# Reshaping a minibinder against a Streptomyces acyl carrier protein

The target, an acyl carrier protein from Streptomyces: MTDQPLVARLEALLRDHFEIAPEAVRPEATFRELEIDSLAMAEILAILEDEDGISLPPTLPGLGGDTTLADGFRIIAEAAAQPQGETAGAAR

The starting minibinder, 71 residues long: SPPARARATREWLVDQATESLKAHGEGKLDEAYDELEATIIRDKGVSPKDASLMIKIVRTHMTHQLAAANQ

Backbone model:
């Protein structure tokens, strides 16, 4: 199940943390078009785990620069919805 | 500017962690991250709060890169 609050959180990160204009945050835009590289993506994921308490697997297949925002948000939301193999005690 | 400097510092940290992984494997990365955190605070003018977040970001990136390489 896709979690609407997580998508809103991701959009807020792009807008506020990465200072991307709201009109550029479109479902068909790619992360590369928004200049979000693999390190910036790792930053997004680390923030979600550290600040929002979301547990994510070590890899997210299909998440890359050519991924659209729609697909990327869905990939992250689906991964966050699955049972995690590691516990919150490892998150620091 | 501070944003560009922070991005350059994170890229440098990835390079250093990659070299440590090549030389020593994952068992030494915890020590490398501690030393790198201290270095960017002391030598690059990064606040302790920002350094802690930067190290978390780099660890996440390295974990993702290692998992992808094993695919």
């Amino acid at each position: 199940m896709t979690d609407q609050p997580l998508v809103a959180r991701l959009e807020a990160l792009l807008r506020d943390h990465f200072e991307i204009a709201p009109e550029a945050v479109r479902p068909e835009a790619t992360f590369r078009e928004l200049e979000i590289d693999s390190l910036a993506m790792a930053e997004i994921l680390a923030i979600l785990e550290d600040e929002d308490g979301i547990s994510l697997p070590p890899t997210l297949p299909g998440l890359g620069g050519d991924t659209t925002l729609a697909d990327g948000f869905r990939i992250i939301a689906e991964a966050a919805a699955q049972p995690q193999g590691e516990t919150a005690g490892a998150a620091r | 500017s501070p944003p560009a400097r922070a991005r350059a510092t994170r890229e440098w940290l990835v390079d250093q962690a990659t070299e440590s992984l090549k030389a020593h494997g994952e068992g030494k990365l915890d020590e490398a991250y501690d030393e790198l955190e201290a270095t960017i605070i002391r030598d690059k003018g990064v606040s302790p709060k920002d350094a802690s977040l930067m190290i978390k970001i780099v660890r996440t990136h390295m974990t993702h890169q290692l998992a992808a390489a094993n695919q």

The site centres on a target helix whose nonpolar face, Leu39, Ala42 and Ala46, is bordered by acidic Asp37, Glu43, Glu49 and Asp50. Binder helix 3 lays Lys56, Ile57, Thr60 and His61 against it, then meets the target's Pro58 and Thr59 in a neighbouring loop. From binder helix 1, Arg10 pairs with target Glu43 and Val14 rests on target Leu39.

Every structure and binding outcome here is predicted, with nothing measured. Each trial makes replacements in the template, the best binder so far.

## Trial 1: Ile57Arg

Ile57Arg is predicted to weaken binding. The isoleucine sits against target Ala42, Glu43 and Ala46, and with arginine the binder cannot be placed reliably. Despite the surrounding acids, this spot probably needs a nonpolar side chain.

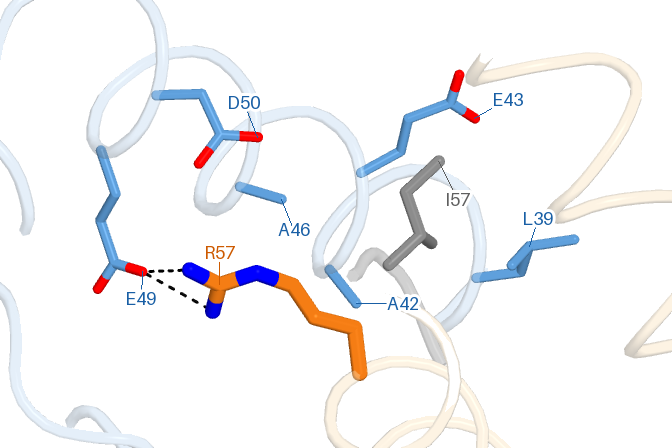
Ile57Arg, with the old side chain gray, the new one orange, and target residues including Ala42, Glu43 and Ala46 blue. In every panel, a dashed line is a polar contact in that particular model; the discussion ignores those that don't recur across predictions.

## Trial 2: Pro3Arg

Pro3Arg brings a large predicted gain and enters the template. The proline, early in helix 1, has no steady partner. Arginine forms a salt bridge with target Glu19, lies against it and hydrogen-bonds to the backbone of target His17, plausibly adding an anchor beyond the central helix.

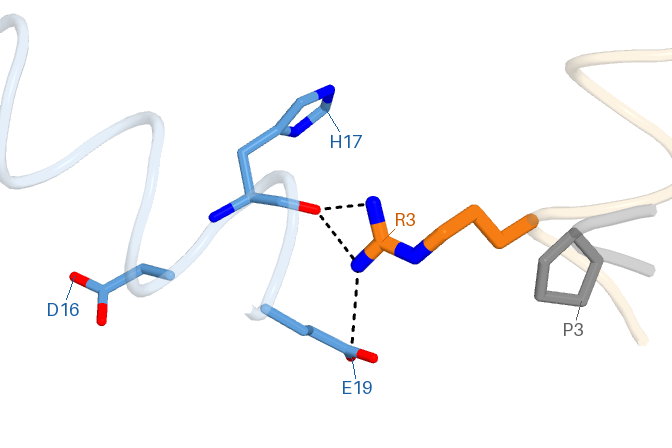
Pro3Arg beside target Asp16, His17 and Glu19.

## Trial 3: Lys56Val

Lys56Val is predicted to be very damaging. In the template, lysine lies against target Asp50 and forms a salt bridge with it. Valine has neither the reach nor the charge, which may explain why no convincing complex emerges.

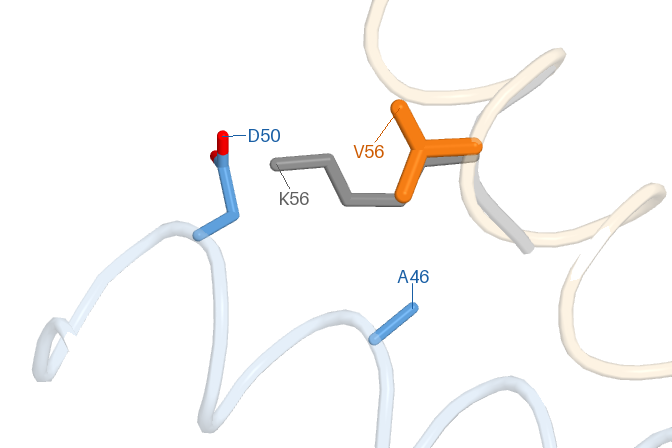
Lys56Val, overlaid on the template's pose, with target Ala46 and Asp50.

## Trial 4: Arg3Asn, Lys56Arg, Ile57Arg

Together, Arg3Asn, Lys56Arg and Ile57Arg give a large predicted loss, and the docking becomes uncertain. Position 56 stays positive, but asparagine cannot form the salt bridge to target Glu19, and Ile57Arg is already unfavourable alone. The effect of Lys56Arg itself remains unknown.

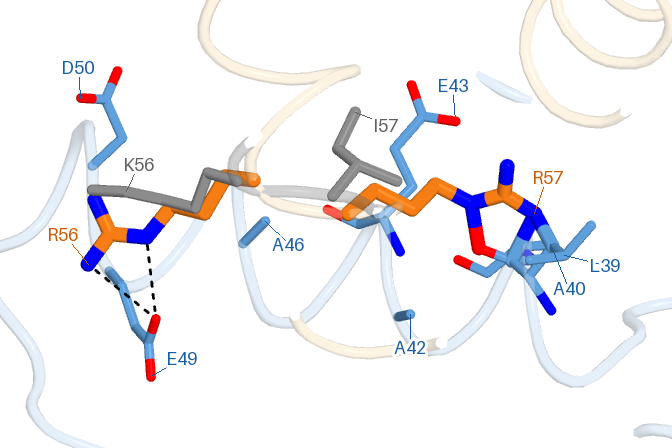
Ile57Arg and Lys56Arg near target Glu43, Ala46, Glu49 and Asp50.

## Trial 5: Arg7Leu, Glu11Lys, Lys56Pro

Arg7Leu, Glu11Lys and Lys56Pro are predicted to weaken binding sharply, leaving no dependable pose. The template's Arg7 pairs with target Asp37 and leans on Leu39, which binder Glu11 only grazes. Losing the salt bridges of Arg7 and Lys56 could be responsible, as could proline distorting helix 3.

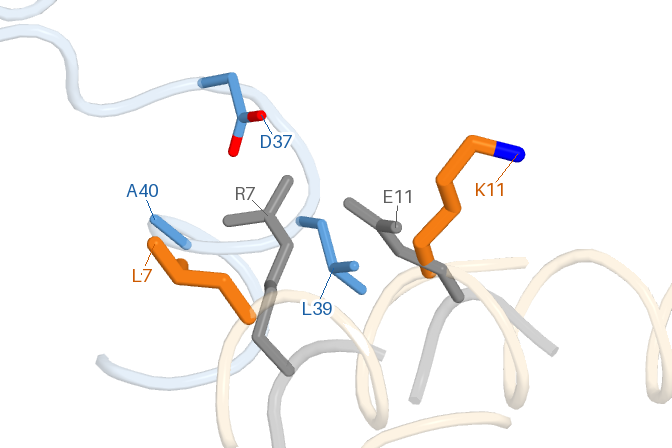
Arg7Leu and Glu11Lys, overlaid on the template's pose, with target Asp37, Leu39 and Ala40.

## Trial 6: Ile57Asp, Thr60Val

Ile57Asp with Thr60Val produces a large predicted loss. Both original residues touch target Ala42, and the variant's placement is unresolved. I suspect the aspartate, which would put a negative charge beside target Glu43, but the replacements are not separated.

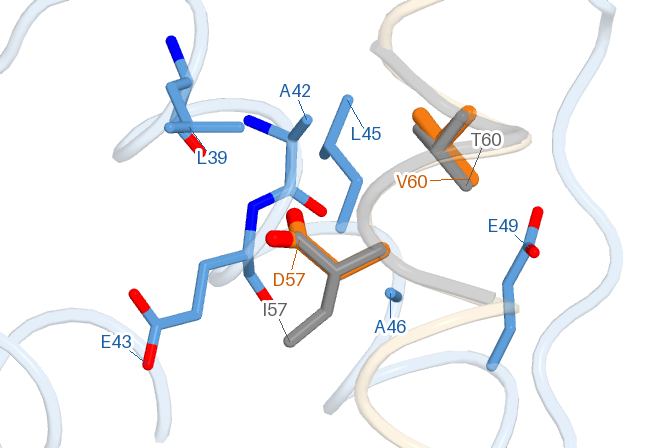
Ile57Asp and Thr60Val, overlaid on the template's pose, with target Ala42, Glu43 and Ala46.

## Trial 7: Lys56Tyr

Lys56Tyr is predicted to be highly damaging, with no trustworthy bound arrangement. Tyrosine is much larger than valine but also uncharged, so their shared problem is probably the missing salt bridge to target Asp50.

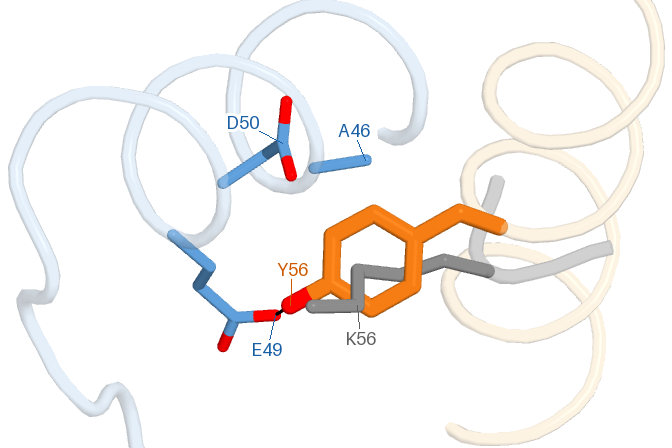
Lys56Tyr beside target Ala46, Glu49 and Asp50.

## Trial 8: Glu11Val, Leu53His, His64Trp

Glu11Val, Leu53His and His64Trp amount to a predicted loss. Position 11 still just brushes target Leu39. His53 keeps leucine's contact with target Asp50, adds a hydrogen bond to it and reaches Ala46. Trp64 settles on target Ser38 and Met41, giving up histidine's contact with Thr59 and its hydrogen bond to the Pro58 backbone.

Elsewhere, binder Lys56 gains a salt bridge to target Glu49, and binder His61 gains hydrogen bonds to target Ser38 and the Leu39 backbone, but binder Arg3 loses its salt bridge. The losses at the edges may outweigh these central additions.

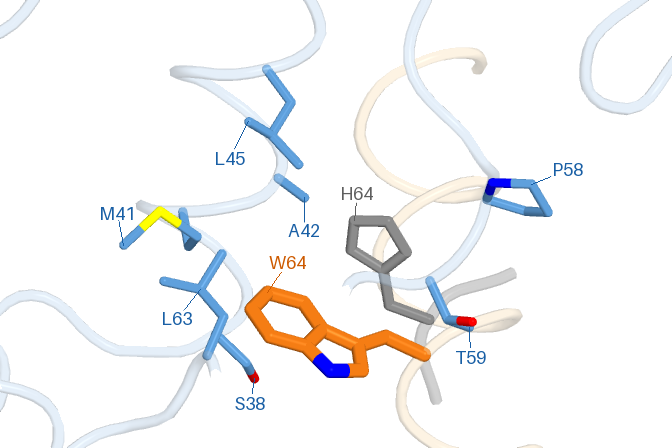
His64Trp among target Ser38, Met41, Pro58 and Thr59.

## Trial 9: Arg3Tyr, Lys56Glu, Gln65Glu

Arg3Tyr, Lys56Glu and Gln65Glu are predicted to weaken binding greatly, and no clear pose remains. Gln65 only skims target Ser38, whereas Arg3 and Lys56 both make salt bridges. Every replacement makes the binder more negative, which probably suits this acidic site poorly.

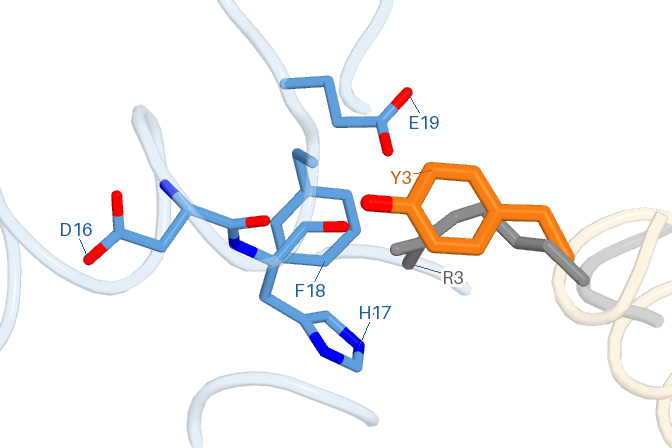
Arg3Tyr, overlaid on the template's pose, with target His17, Phe18 and Glu19.

## Trial 10: Arg3Phe, Glu11Tyr, Lys56Leu

With Arg3Phe, Glu11Tyr and Lys56Leu, the predicted loss is large and the complex poorly defined. Hydrophobic bulk apparently cannot stand in for charge pairing with target Glu19 and Asp50, though each replacement's share is unknown.

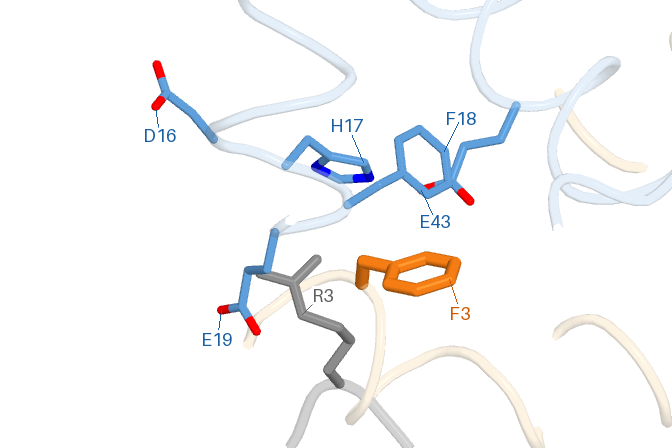
Arg3Phe, overlaid on the template's pose, with target His17, Phe18, Glu19 and Glu43.

## Trial 11: Ile57Trp, Ala67Lys

Ile57Trp plus Ala67Lys is predicted to be severely damaging. Ile57 fits against the central target helix and Ala67 against target Thr59. Either larger side chain might crowd its partner, but without a reliable pose that remains conjecture.

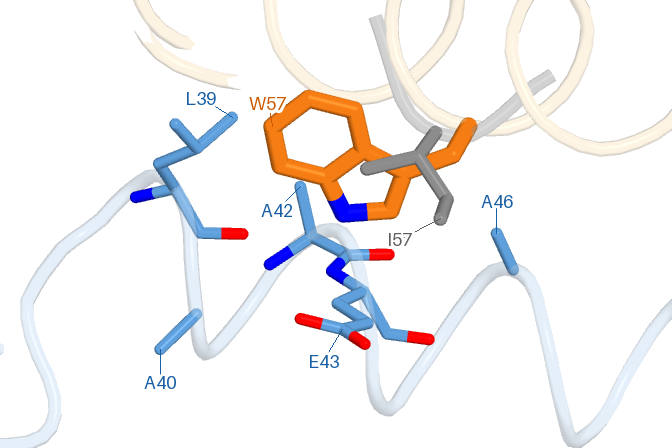
Ile57Trp, overlaid on the template's pose, with target Ala42, Glu43 and Ala46.

## Trial 12: Arg3Met

Arg3Met alone causes a large predicted loss and leaves the docking in doubt. Methionine is long and flexible but lacks the guanidinium group, suggesting that the polar bonds to target His17 and Glu19 are what matter here.

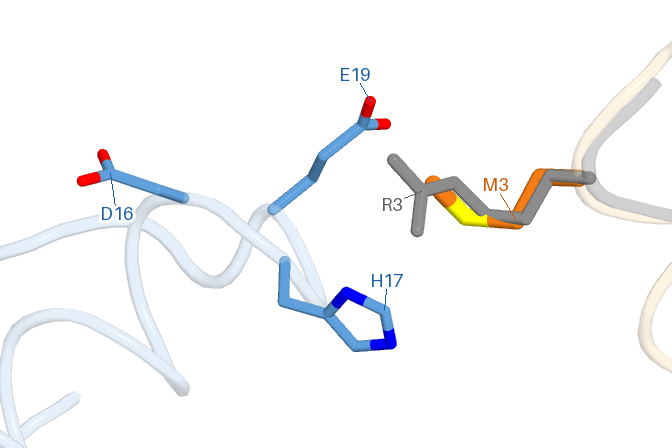
Arg3Met beside target Asp16, His17 and Glu19.

## Trial 13: Val14Ser, His61Arg

Val14Ser and His61Arg are predicted to weaken binding severely. Both original residues cover target Leu39, and His61 also meets target Ser38. The variant finds no assured placement, perhaps because a small polar group and a long charged one shelter that leucine poorly.

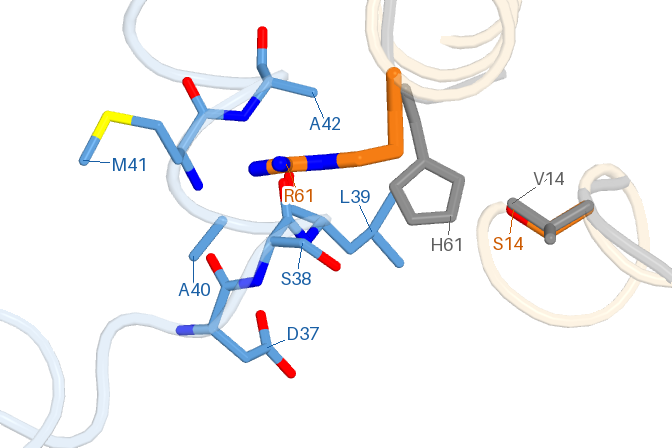
His61Arg and Val14Ser, overlaid on the template's pose, with target Asp37, Ser38 and Leu39.

## Trial 14: Ile57Ala, Thr60Gly, Gln65Arg

Ile57Ala, Thr60Gly and Gln65Arg yield a large predicted loss, with no credible pose. Trimming positions 57 and 60 probably strips the packing around target Ala42, and glycine may loosen the helix. The part played by Gln65Arg cannot be separated.

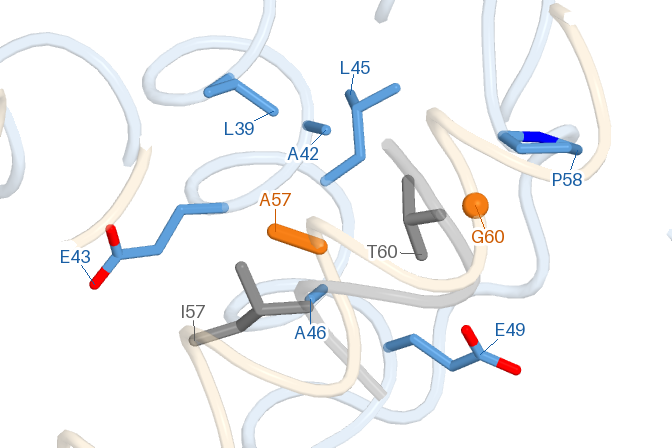
Ile57Ala and Thr60Gly facing target Ala42, Glu43, Leu45 and Ala46.

## Trial 15: Met54Ile, His64Gln

Met54Ile with His64Gln is predicted to be advantageous, and both join Arg3 in the template. Position 54 has no steady target contact before or after. Gln64 loses histidine's hydrogen bond and only brushes target Pro58, Thr59 and Leu60, so the contacts do not explain the gain.

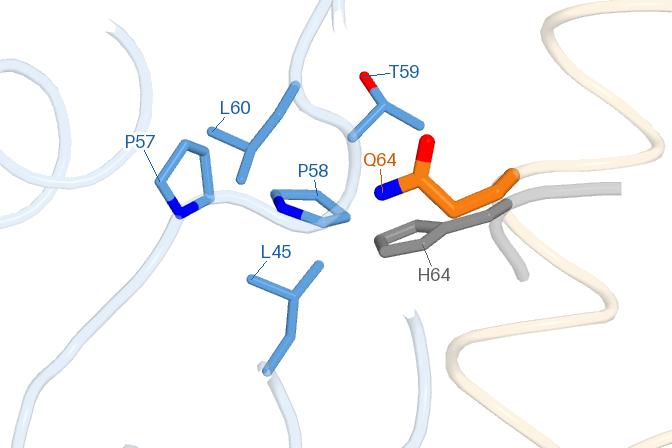
His64Gln beside target Pro58, Thr59 and Leu60.

## Trial 16: Thr9Ile, Arg10Met, Thr60Ile

Thr9Ile, Arg10Met and Thr60Ile are predicted to strengthen binding, and all are kept. Position 9 stays out of the interface. Met10 trades arginine's salt bridge with target Glu43 for packing against Leu39. Ile60 retains threonine's contacts with target Ala42 and Leu45 and adds Ala46, while binder His61 gains a hydrogen bond to target Ser38. Fuller coverage of the nonpolar face is a plausible cause, though no replacement is isolated.

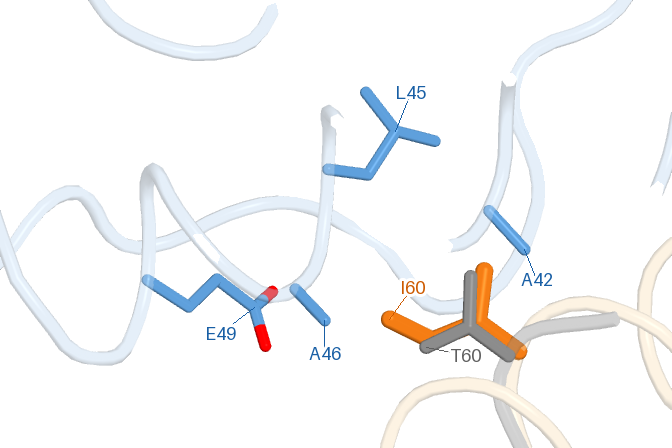
Thr60Ile with target Ala42, Leu45, Ala46 and Glu49.

## Trial 17: Lys28Ala, Glu37Arg, Ala68Glu

Lys28Ala, Glu37Arg and Ala68Glu give a predicted gain and are carried forward. Binder positions 28 and 37, on helix 2, make no steady target contact in either form, and Glu68 acquires only a glancing one with target Leu63. The contacts offer no clear explanation.

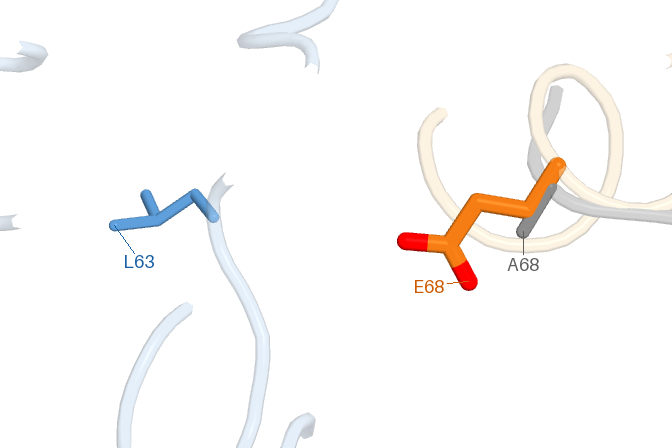
Ala68Glu near target Leu63.

## The final design and what the target wants

The best design comes from trial 17 and represents a large predicted gain over the start, with a confidently modelled interface. It carries Pro3Arg, Thr9Ile, Arg10Met, Lys28Ala, Glu37Arg, Met54Ile, Thr60Ile, His64Gln and Ala68Glu.

Its sequence: SPRARARAIMEWLVDQATESLKAHGEGALDEAYDELRATIIRDKGVSPKDASLIIKIVRIHMTQQLAEANQ

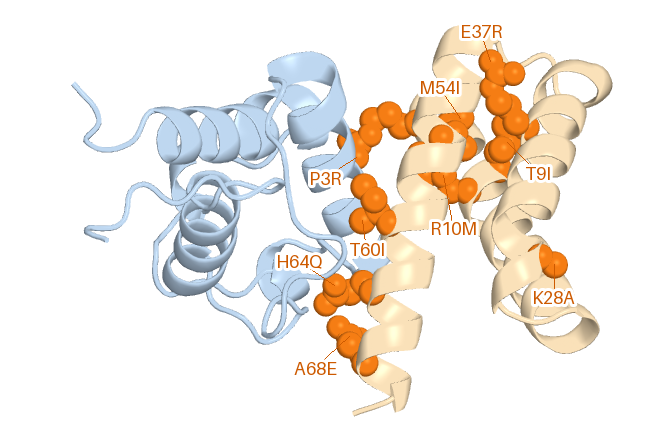
The final complex, with the target pale blue, the binder pale orange and side chains that differ from the start as orange spheres.

The predictions favour medium-sized nonpolar side chains at the centre: binder Ile57 and Ile60 over target Ala42 and its neighbours, Leu53 against target Ala46, and Met10 on target Leu39. Alongside, binder His61 hydrogen-bonds to target Ser38. Binder Thr63, Gln64 and Ala67 follow the target loop, where the glutamine now hydrogen-bonds to the Leu60 backbone.

At the rim they favour positive charge, with binder Lys56 pairing with target Glu49 and Asp50, and binder Arg7 with target Asp37. Single replacements also strongly support arginine at position 3, although it is not among the final model's steady contacts.

They disfavour removing the positive charge at positions 3 or 56, or putting arginine at 57. Aspartate, tryptophan and alanine at 57, and Val14Ser with His61Arg, also look best avoided, though that evidence comes only from combined replacements.